# Minibinder mutations against a four-helix bundle copper-binding protein

The binder covered a mostly helical surface on its target, a four-helix bundle copper-binding protein from Planctomycetia. This surface mixed nonpolar side chains with aspartates and lysines, and took in a short stretch of loop.

Target sequence: MTGVAGLTGTARADDAVADVCGDGCGEGCDTCGAACLACVDSCLDEPGRKECIKLCLDCADICYTRSKVSARKGPMAGELMALCAKACDQCADECEKHKDDKTCMTCAKHCRACAEKCRAAAKAN

Starting binder sequence: NEEELKKKVRIYVKFAYIKNKLESLHRNKVGKMSKSTAEEILIAIAILQELIVELQAAVREYLESN

Folding the sequences together gives this model.
């Protein structure tokens, strides 16, 4: 197996996920995080992808952190939802510059879905 | 130098994926252990063992150079 997406052997990021979190935004943000990590792995061997890699690494970290804090109902969950939405939109903006790269476009799709969910959840608080 | 950075990022990506997968399983599956969940955990452990070997090799390489 050559990368994170291949390591699961049973599902790829775009195969494993509908656009919706199972428990508010928790499960959906884990899926976005995994898609971002798969995108980093795919981009490491491609020229011109430094910005995409940087934003995907940050987006993955923020998505997973938001998922964990939200699962605990931590006091910072609302602020993390807002930050997660921003990070996901910025990551999607960058990934969409690589329209001929299916992994980048799949990552962008997951990031947009995660951002919309996070914004809706932030407003409900 | 660029190749060294790529190696570090690949290691980080593997570690981040494994860590978050295990944390998600712990969060969502405690008390619900099935054979398929146990198999997922064993796969994650195997990947982690490989990552440990890669890091040990990197440390040995450094020590041989210095």
């Amino acid at each position: 197996m050559t990368g994170v997406a291949g390591l699961t052997g049973t599902a790829r990021a775009d195969d494993a996920v509908a656009d919706v979190c199972g428990d508010g935004c928790g499960e959906g943000c884990d899926t976005c995080g995994a898609a971002c990590l798969a995108c980093v792995d795919s981009c490491l061997d491609e020229p011109g992808r430094k910005e995409c890699i940087k934003l995907c690494l940050d987006c993955a970290d923020i998505c997973y952190t938001r998922s964990k804090v939200s699962a605990r109902k931590g006091p910072m969950a609302g602020e993390l939802m807002a930050l997660c939405a921003k990070a996901c939109d910025q990551c999607a903006d960058e990934c969409e510059k690589h329209k001929d790269d299916k992994t980048c476009m799949t990552c962008a799709k997951h990031c947009r879905a995660c951002a919309e969910k996070c914004r809706a959840a932030a407003k409900a608080n | 130098n660029e190749e060294e950075l790529k190696k570090k990022v690949r290691i980080y990506v593997k570690f981040a994926y494994i860590k978050n997968k295990l944390e998600s399983l712990h969060r969502n599956k405690v008390g619900k252990m099935s054979k398929s969940t146990a198999e997922e955990i064993l796969i994650a452990i195997a990947i982690l063992q490989e990552l440990i070997v890669e890091l040990q090799a990197a440390v040995r390489e450094y020590l041989e150079s210095n």

The target's nonpolar residues here included Val20, Leu37, Val40, Leu44 and Leu57, along with the aromatic Tyr64. Its charged residues included Asp19, Asp30, Asp41, Asp45, Lys50 and Lys68.

All structures and binding effects described here were predicted by computation, and none was measured in a laboratory. Each mutant was made from and compared with the template, meaning the best design so far. The first template was the 66-residue starting minibinder, which could not be placed reliably on the target.

## 1. R10S, V13M, Y17W

Next to the template, the R10S/V13M/Y17W mutant was predicted to bind worse. The binder's first helix lost a positive charge and gained bulk at two positions. Neither design had a dependable pose, so contacts could not explain the decline.

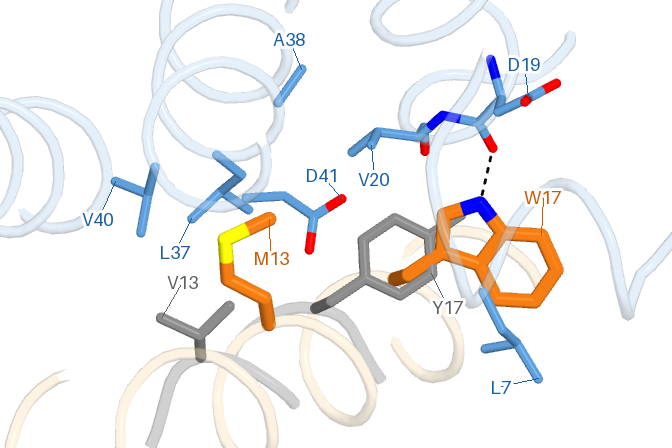
V13M and Y17W near target Val20, Leu37 and Val40, with old side chains in gray, new ones in orange and target residues in blue. Dashes in these pictures mark polar contacts in a single prediction; only those that persist from model to model count as bonds in the text.

## 2. E23D

The E23D mutant roughly kept its predicted affinity. The mutation shortened a first-helix side chain while preserving its negative charge, and the new Asp23 only grazed target Lys68. Such a marginal contact probably added little, and the template was retained.

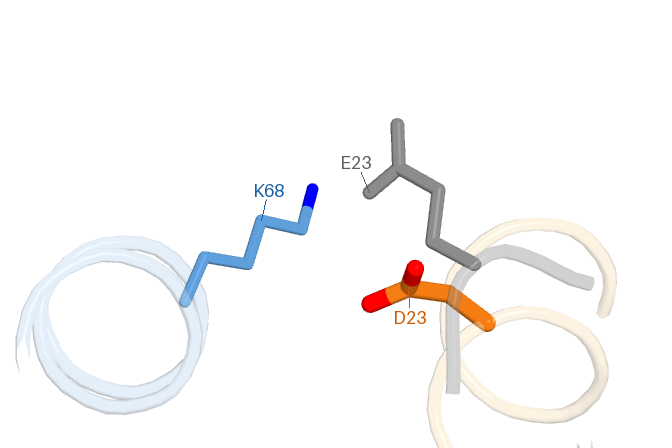
E23D beside target Lys68.

## 3. R10N, Y12E

The R10N/Y12E mutant showed poorer predicted binding. Both mutations made the first helix more negative, which may have suited an aspartate-rich surface badly, but there was no reliable pose to support that reading.

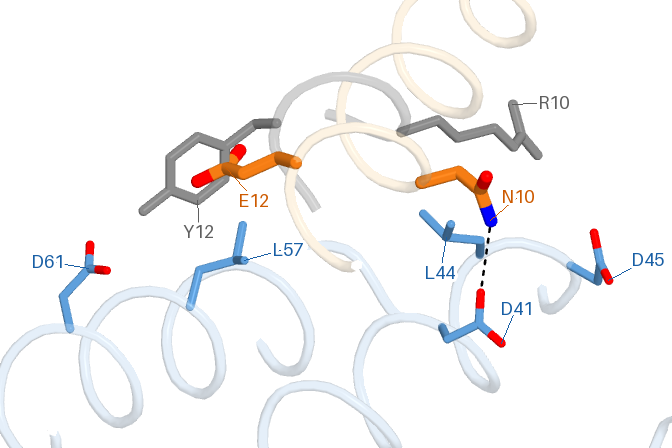
R10N and Y12E with target Asp41, Leu44, Asp45, Leu57 and Asp61.

## 4. K6R, R27K

Computed binding by the K6R/R27K mutant trailed that of the template. These swaps, toward opposite ends of the first helix, preserved charge but altered reach and hydrogen-bonding geometry. The binder's placement stayed uncertain, leaving the loss unexplained.

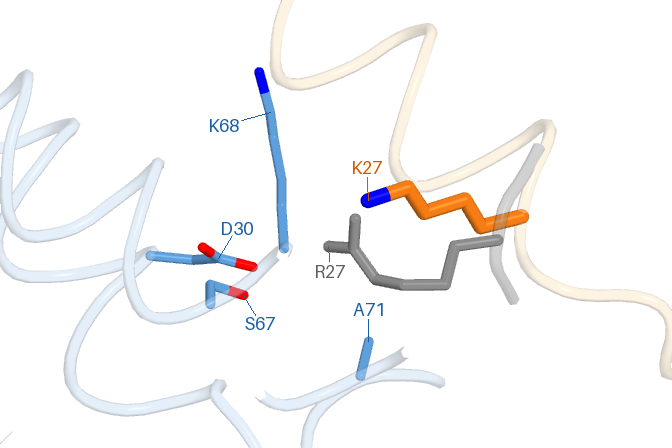
R27K with target Asp30, Lys68 and Ala71.

## 5. A16N, E23M

After A16N and E23M, the binder was expected to bind more loosely. In the first helix, a methyl group became a polar amide and an acid became nonpolar. No trustworthy contacts emerged to implicate either mutation.

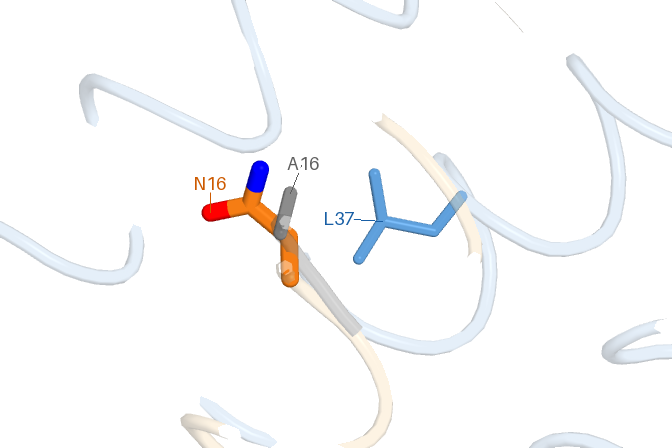
A16N beside target Leu37.

## 6. A16E, E23K

Compared with the template, the A16E/E23K mutant bound worse in the prediction. It added a negative charge at binder position 16 and reversed the charge at 23. Again the model settled on no clear arrangement that could show why.

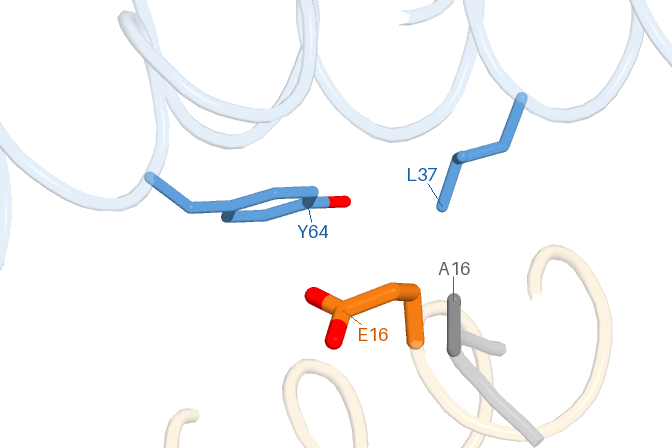
A16E with target Leu37 and Tyr64.

## 7. R10M, V13M

The R10M/V13M mutant lost predicted affinity. Flexible, nonpolar methionines replaced a charged residue and a compact, branched one about a helical turn apart. They did not give the binder a defined position, and the cause of the loss remained open.

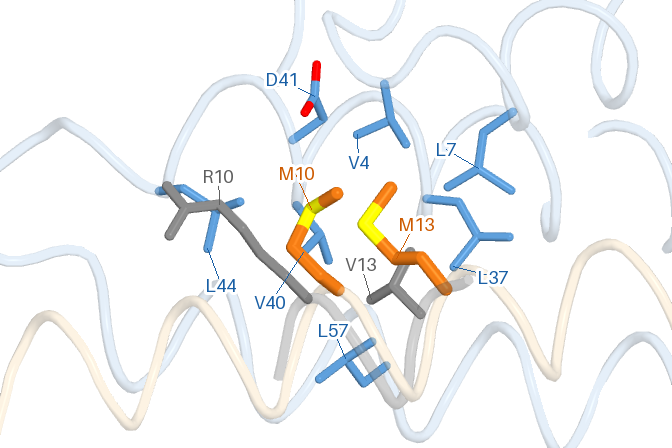
R10M and V13M with target Leu37, Val40, Asp41 and Leu44.

## 8. Y17T

The Y17T mutant showed far better predicted binding. The binder now took a defined pose, with Thr17 on its first helix lightly brushing target Leu37. Because threonine made so little contact itself, the gain probably came from removing a bulky ring that had kept the helix from seating. That would also fit the result with tryptophan here in mutant 1. The Y17T mutant became the template.

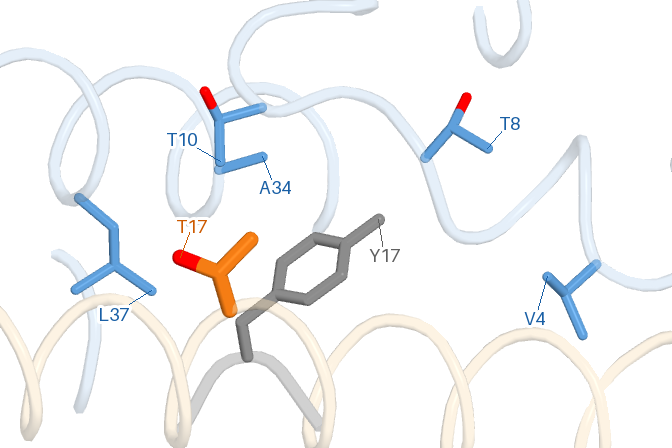
Y17T with target residues including Ala34 and Leu37.

## 9. N20H, A44E

Modelled binding by the N20H/A44E mutant fell far behind that of the template. Binder Asn20 had rested against target Tyr64, while Ala44, on the binder's second helix, had made no lasting target contact. The defined pose was lost, and the effects of the larger ring and the added charge could not be separated.

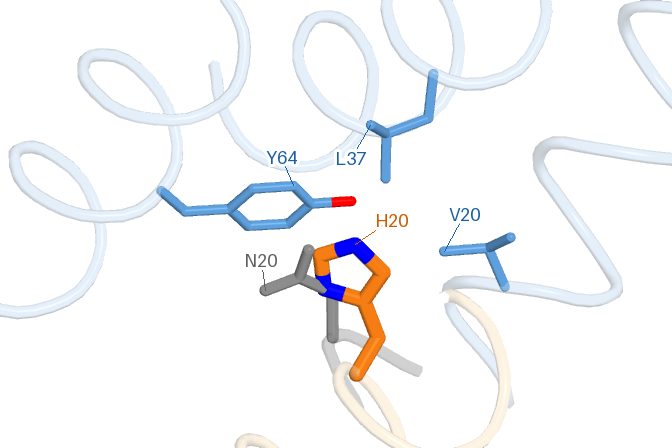
N20H with target Val20, Leu37 and Tyr64.

## 10. N20H, S24R, K29H

After N20H, S24R and K29H, the binder was predicted to bind more tightly. Its His20 lay against target Tyr64, as asparagine had. Binder Ser24 had hydrogen-bonded to target Asp30, whereas the longer Arg24 leaned on Cys25 in the target's loop. Binder position 29 had no consistent contact before or after, and elsewhere binder Tyr12 gained packing against target Leu57.

The broader packing may explain the gain, although no single mutation could be credited. All three were carried forward.

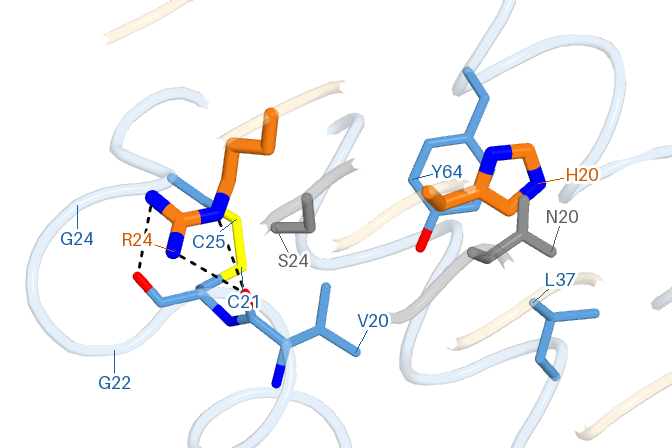
S24R and N20H with target Cys21, Gly24, Cys25 and Tyr64.

## 11. V9T, R10I, I18L

Next to the template, the V9T/R10I/I18L mutant was predicted to bind far worse. Binder Val9 and Arg10 had both packed against target Leu44. The arginine had also formed salt bridges with target Asp41 and Asp45 and a hydrogen bond to the Asp41 backbone, while binder Ile18 had no regular partner.

The mutant had no reliable pose. Isoleucine could supply none of those polar bonds, and threonine made a nonpolar contact position more polar, so both plausibly contributed.

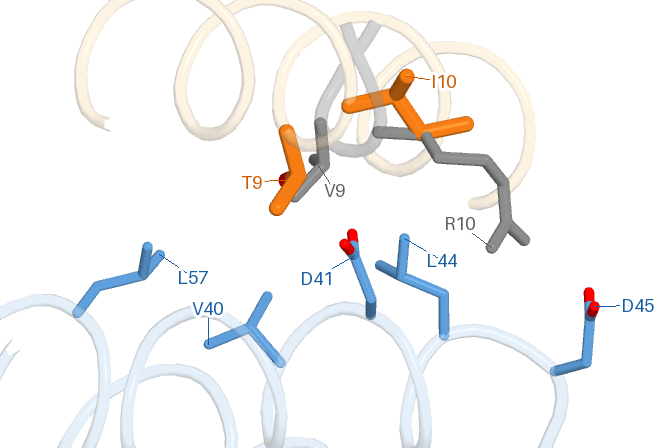
R10I and V9T with target Asp41, Leu44 and Asp45.

## 12. R10E, K21R, E23Q

The R10E/K21R/E23Q mutant lost much of its predicted affinity and could no longer be placed with confidence. Glutamate at binder position 10 would probably be repelled by target Asp41 and Asp45. E23Q also removed the charge behind a salt bridge to target Lys68, and K21R altered a residue that had touched target Val20 and hydrogen-bonded to the target's Asp19 backbone. The charge reversal was a likely cause, but was not tested alone.

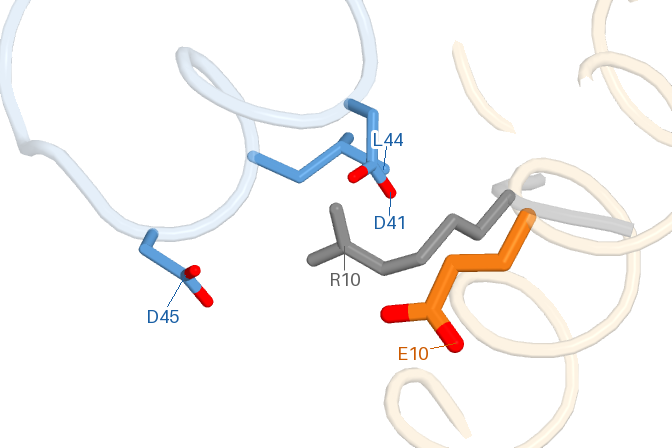
R10E with target Asp41, Leu44 and Asp45.

## 13. A16F

The A16F mutant showed poorer computed binding. Binder Ala16 had only skimmed target Leu37, whereas phenylalanine pressed against target Leu37, Ala60, Asp61 and Tyr64. More contact did not make a better design: the ring may have crowded the interface or screened the target's aspartate from water.

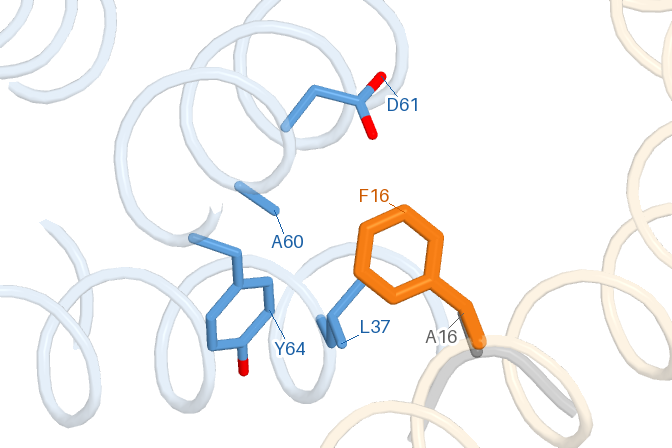
A16F with target Leu37, Ala60, Asp61 and Tyr64.

## 14. E2L

Predicted binding by the E2L mutant trailed that of the template by a wide margin. Glu2, near the start of the binder's first helix, had made only glancing contact with target Lys50, yet with leucine the pose became uncertain. A longer-range charge attraction may have been lost, but the contact alone did not explain so large an effect.

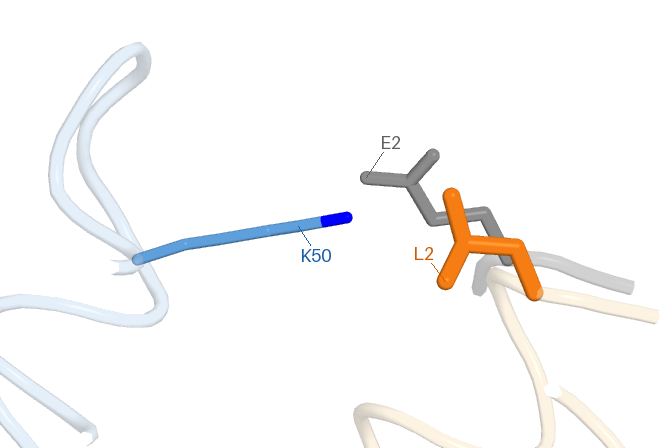
E2L, laid onto the template's pose, beside target Lys50.

## 15. E2D, K6L, V13Y

After E2D, K6L and V13Y, the binder was expected to bind far more loosely. Its Val13 had nestled against target Leu37 and Val40, while its Glu2 and Lys6 had just reached target Lys50 and Leu44, respectively. No dependable pose remained. Tyrosine may have been too large for the valine's place, though the other mutations could also have mattered.

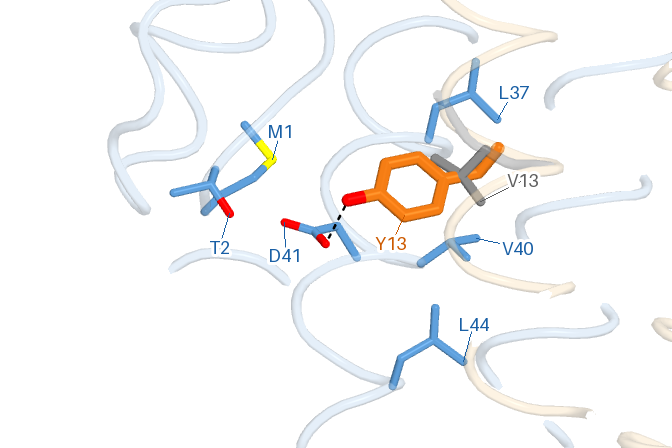
V13Y with target Leu37, Val40, Asp41 and Leu44.

## 16. R10F, A16G

Compared with the template, the R10F/A16G mutant was modelled as binding far worse. Binder Phe10 lay against target Asp41 but lacked arginine's salt bridges, backbone hydrogen bond and packing with target Leu44. Binder Gly16 gave up alanine's light touch on target Leu37 and may have loosened the helix. A new salt bridge from binder Lys14 to target Asp41 apparently did not compensate.

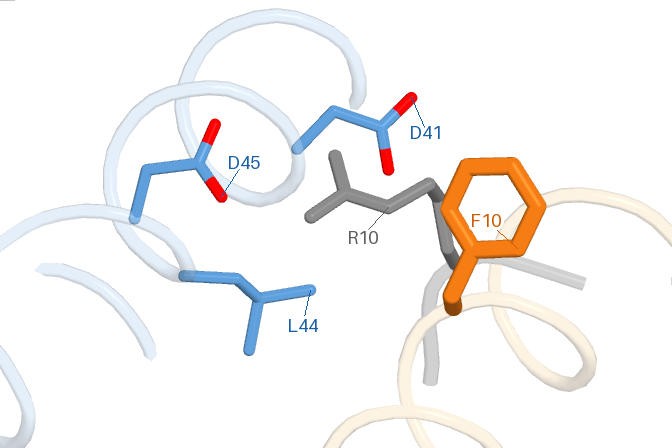
R10F with target Asp41, Leu44 and Asp45.

## 17. T17Y, K21Q, R24K

The T17Y/K21Q/R24K mutant suffered a large loss of predicted affinity. In the template, binder Thr17 had brushed target Val20 and Leu37, binder Lys21 had engaged target Asp19 and Val20, and binder Arg24 had met target Cys25. The mutant's placement was unresolved. This fitted the idea that tyrosine at 17 obstructed seating, without ruling out the other two mutations.

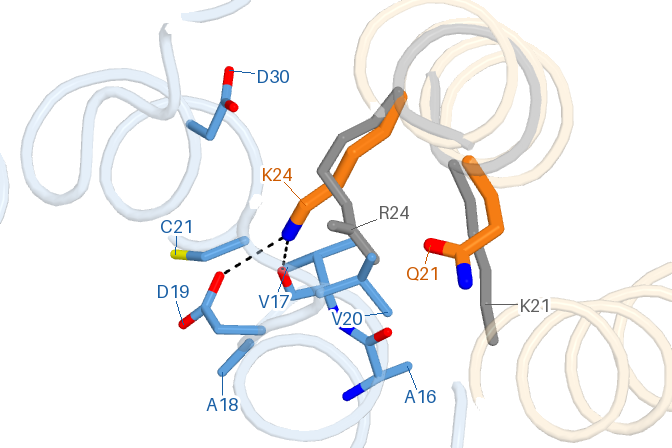
R24K and K21Q with target Asp19, Val20, Cys21 and Asp30.

## 18. I18R, A44E

The I18R/A44E mutant showed better predicted binding. Neither binder position, 18 on the first helix or 44 on the second, made steady contact with the target before or after. Binder Arg24, however, gained a hydrogen bond to the backbone of target Gly24, so the benefit was probably indirect. A44E had also been part of mutant 9, a reminder that a shared outcome says little about one mutation. Both mutations were kept.

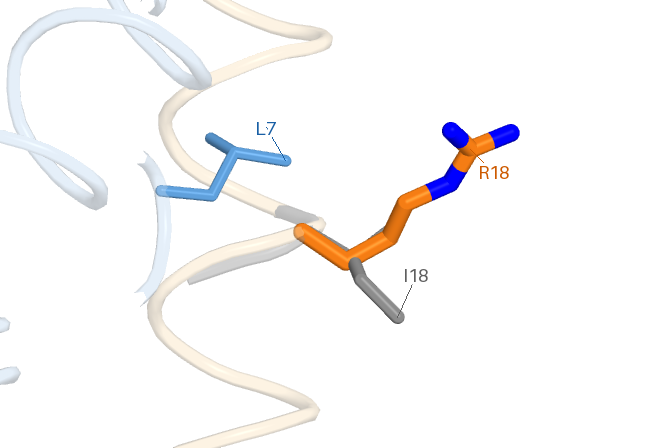
I18R with target Leu7.

## The final design and what the target wanted

Mutant 18 was the best design overall, carrying Y17T, I18R, N20H, S24R, K29H and A44E. It was predicted to bind far better than the start, with a confidently modelled interface.

Final binder sequence: NEEELKKKVRIYVKFATRKHKLERLHRNHVGKMSKSTAEEILIEIAILQELIVELQAAVREYLESN

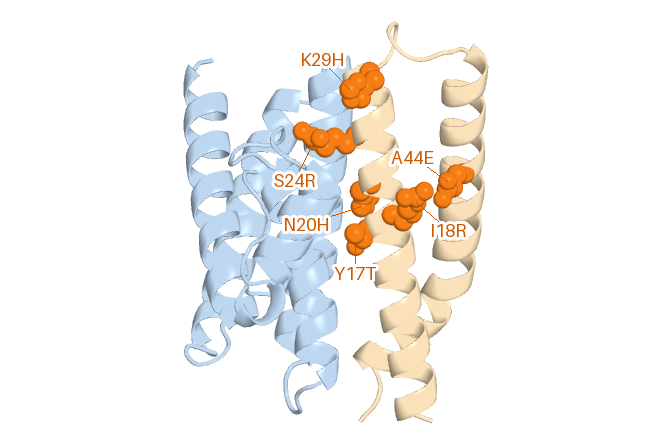
The final complex, with the target in pale blue, the binder in pale orange and side chains that differ from the start as orange spheres.

The predictions favored a first helix that matched the target's nonpolar patch with nonpolar or aromatic side chains. Binder Val9 met target Leu44, binder Tyr12 met target Leu57, binder Val13 met target Leu37 and Val40, and binder His20 met target Tyr64. From the second helix, binder Tyr62 and Leu63 covered target Leu44, Lys50, Ile53 and Lys54, and binder Ser65 hydrogen-bonded to that same Lys50.

Around this patch, the favored design offered complementary charges. Binder Arg10 bridged target Asp41 and Asp45, and every mutant replacing it fared worse, although each carried other mutations. Binder Lys21 paired with target Asp19, binder Arg24 and Arg27 with target Asp30, and binder Glu23 with target Lys68. The match was imperfect, since binder Arg10 also sat near target Arg12, and binder Lys19 near target Lys68.

The clearest preferences came from single mutations in the binder: small side chains at 16 and 17, namely alanine and threonine, and glutamate over leucine at 2. The predictions argued against aromatic bulk at 16 or 17 and, less directly, against enlarging the binder's Val13 or giving up its Arg10.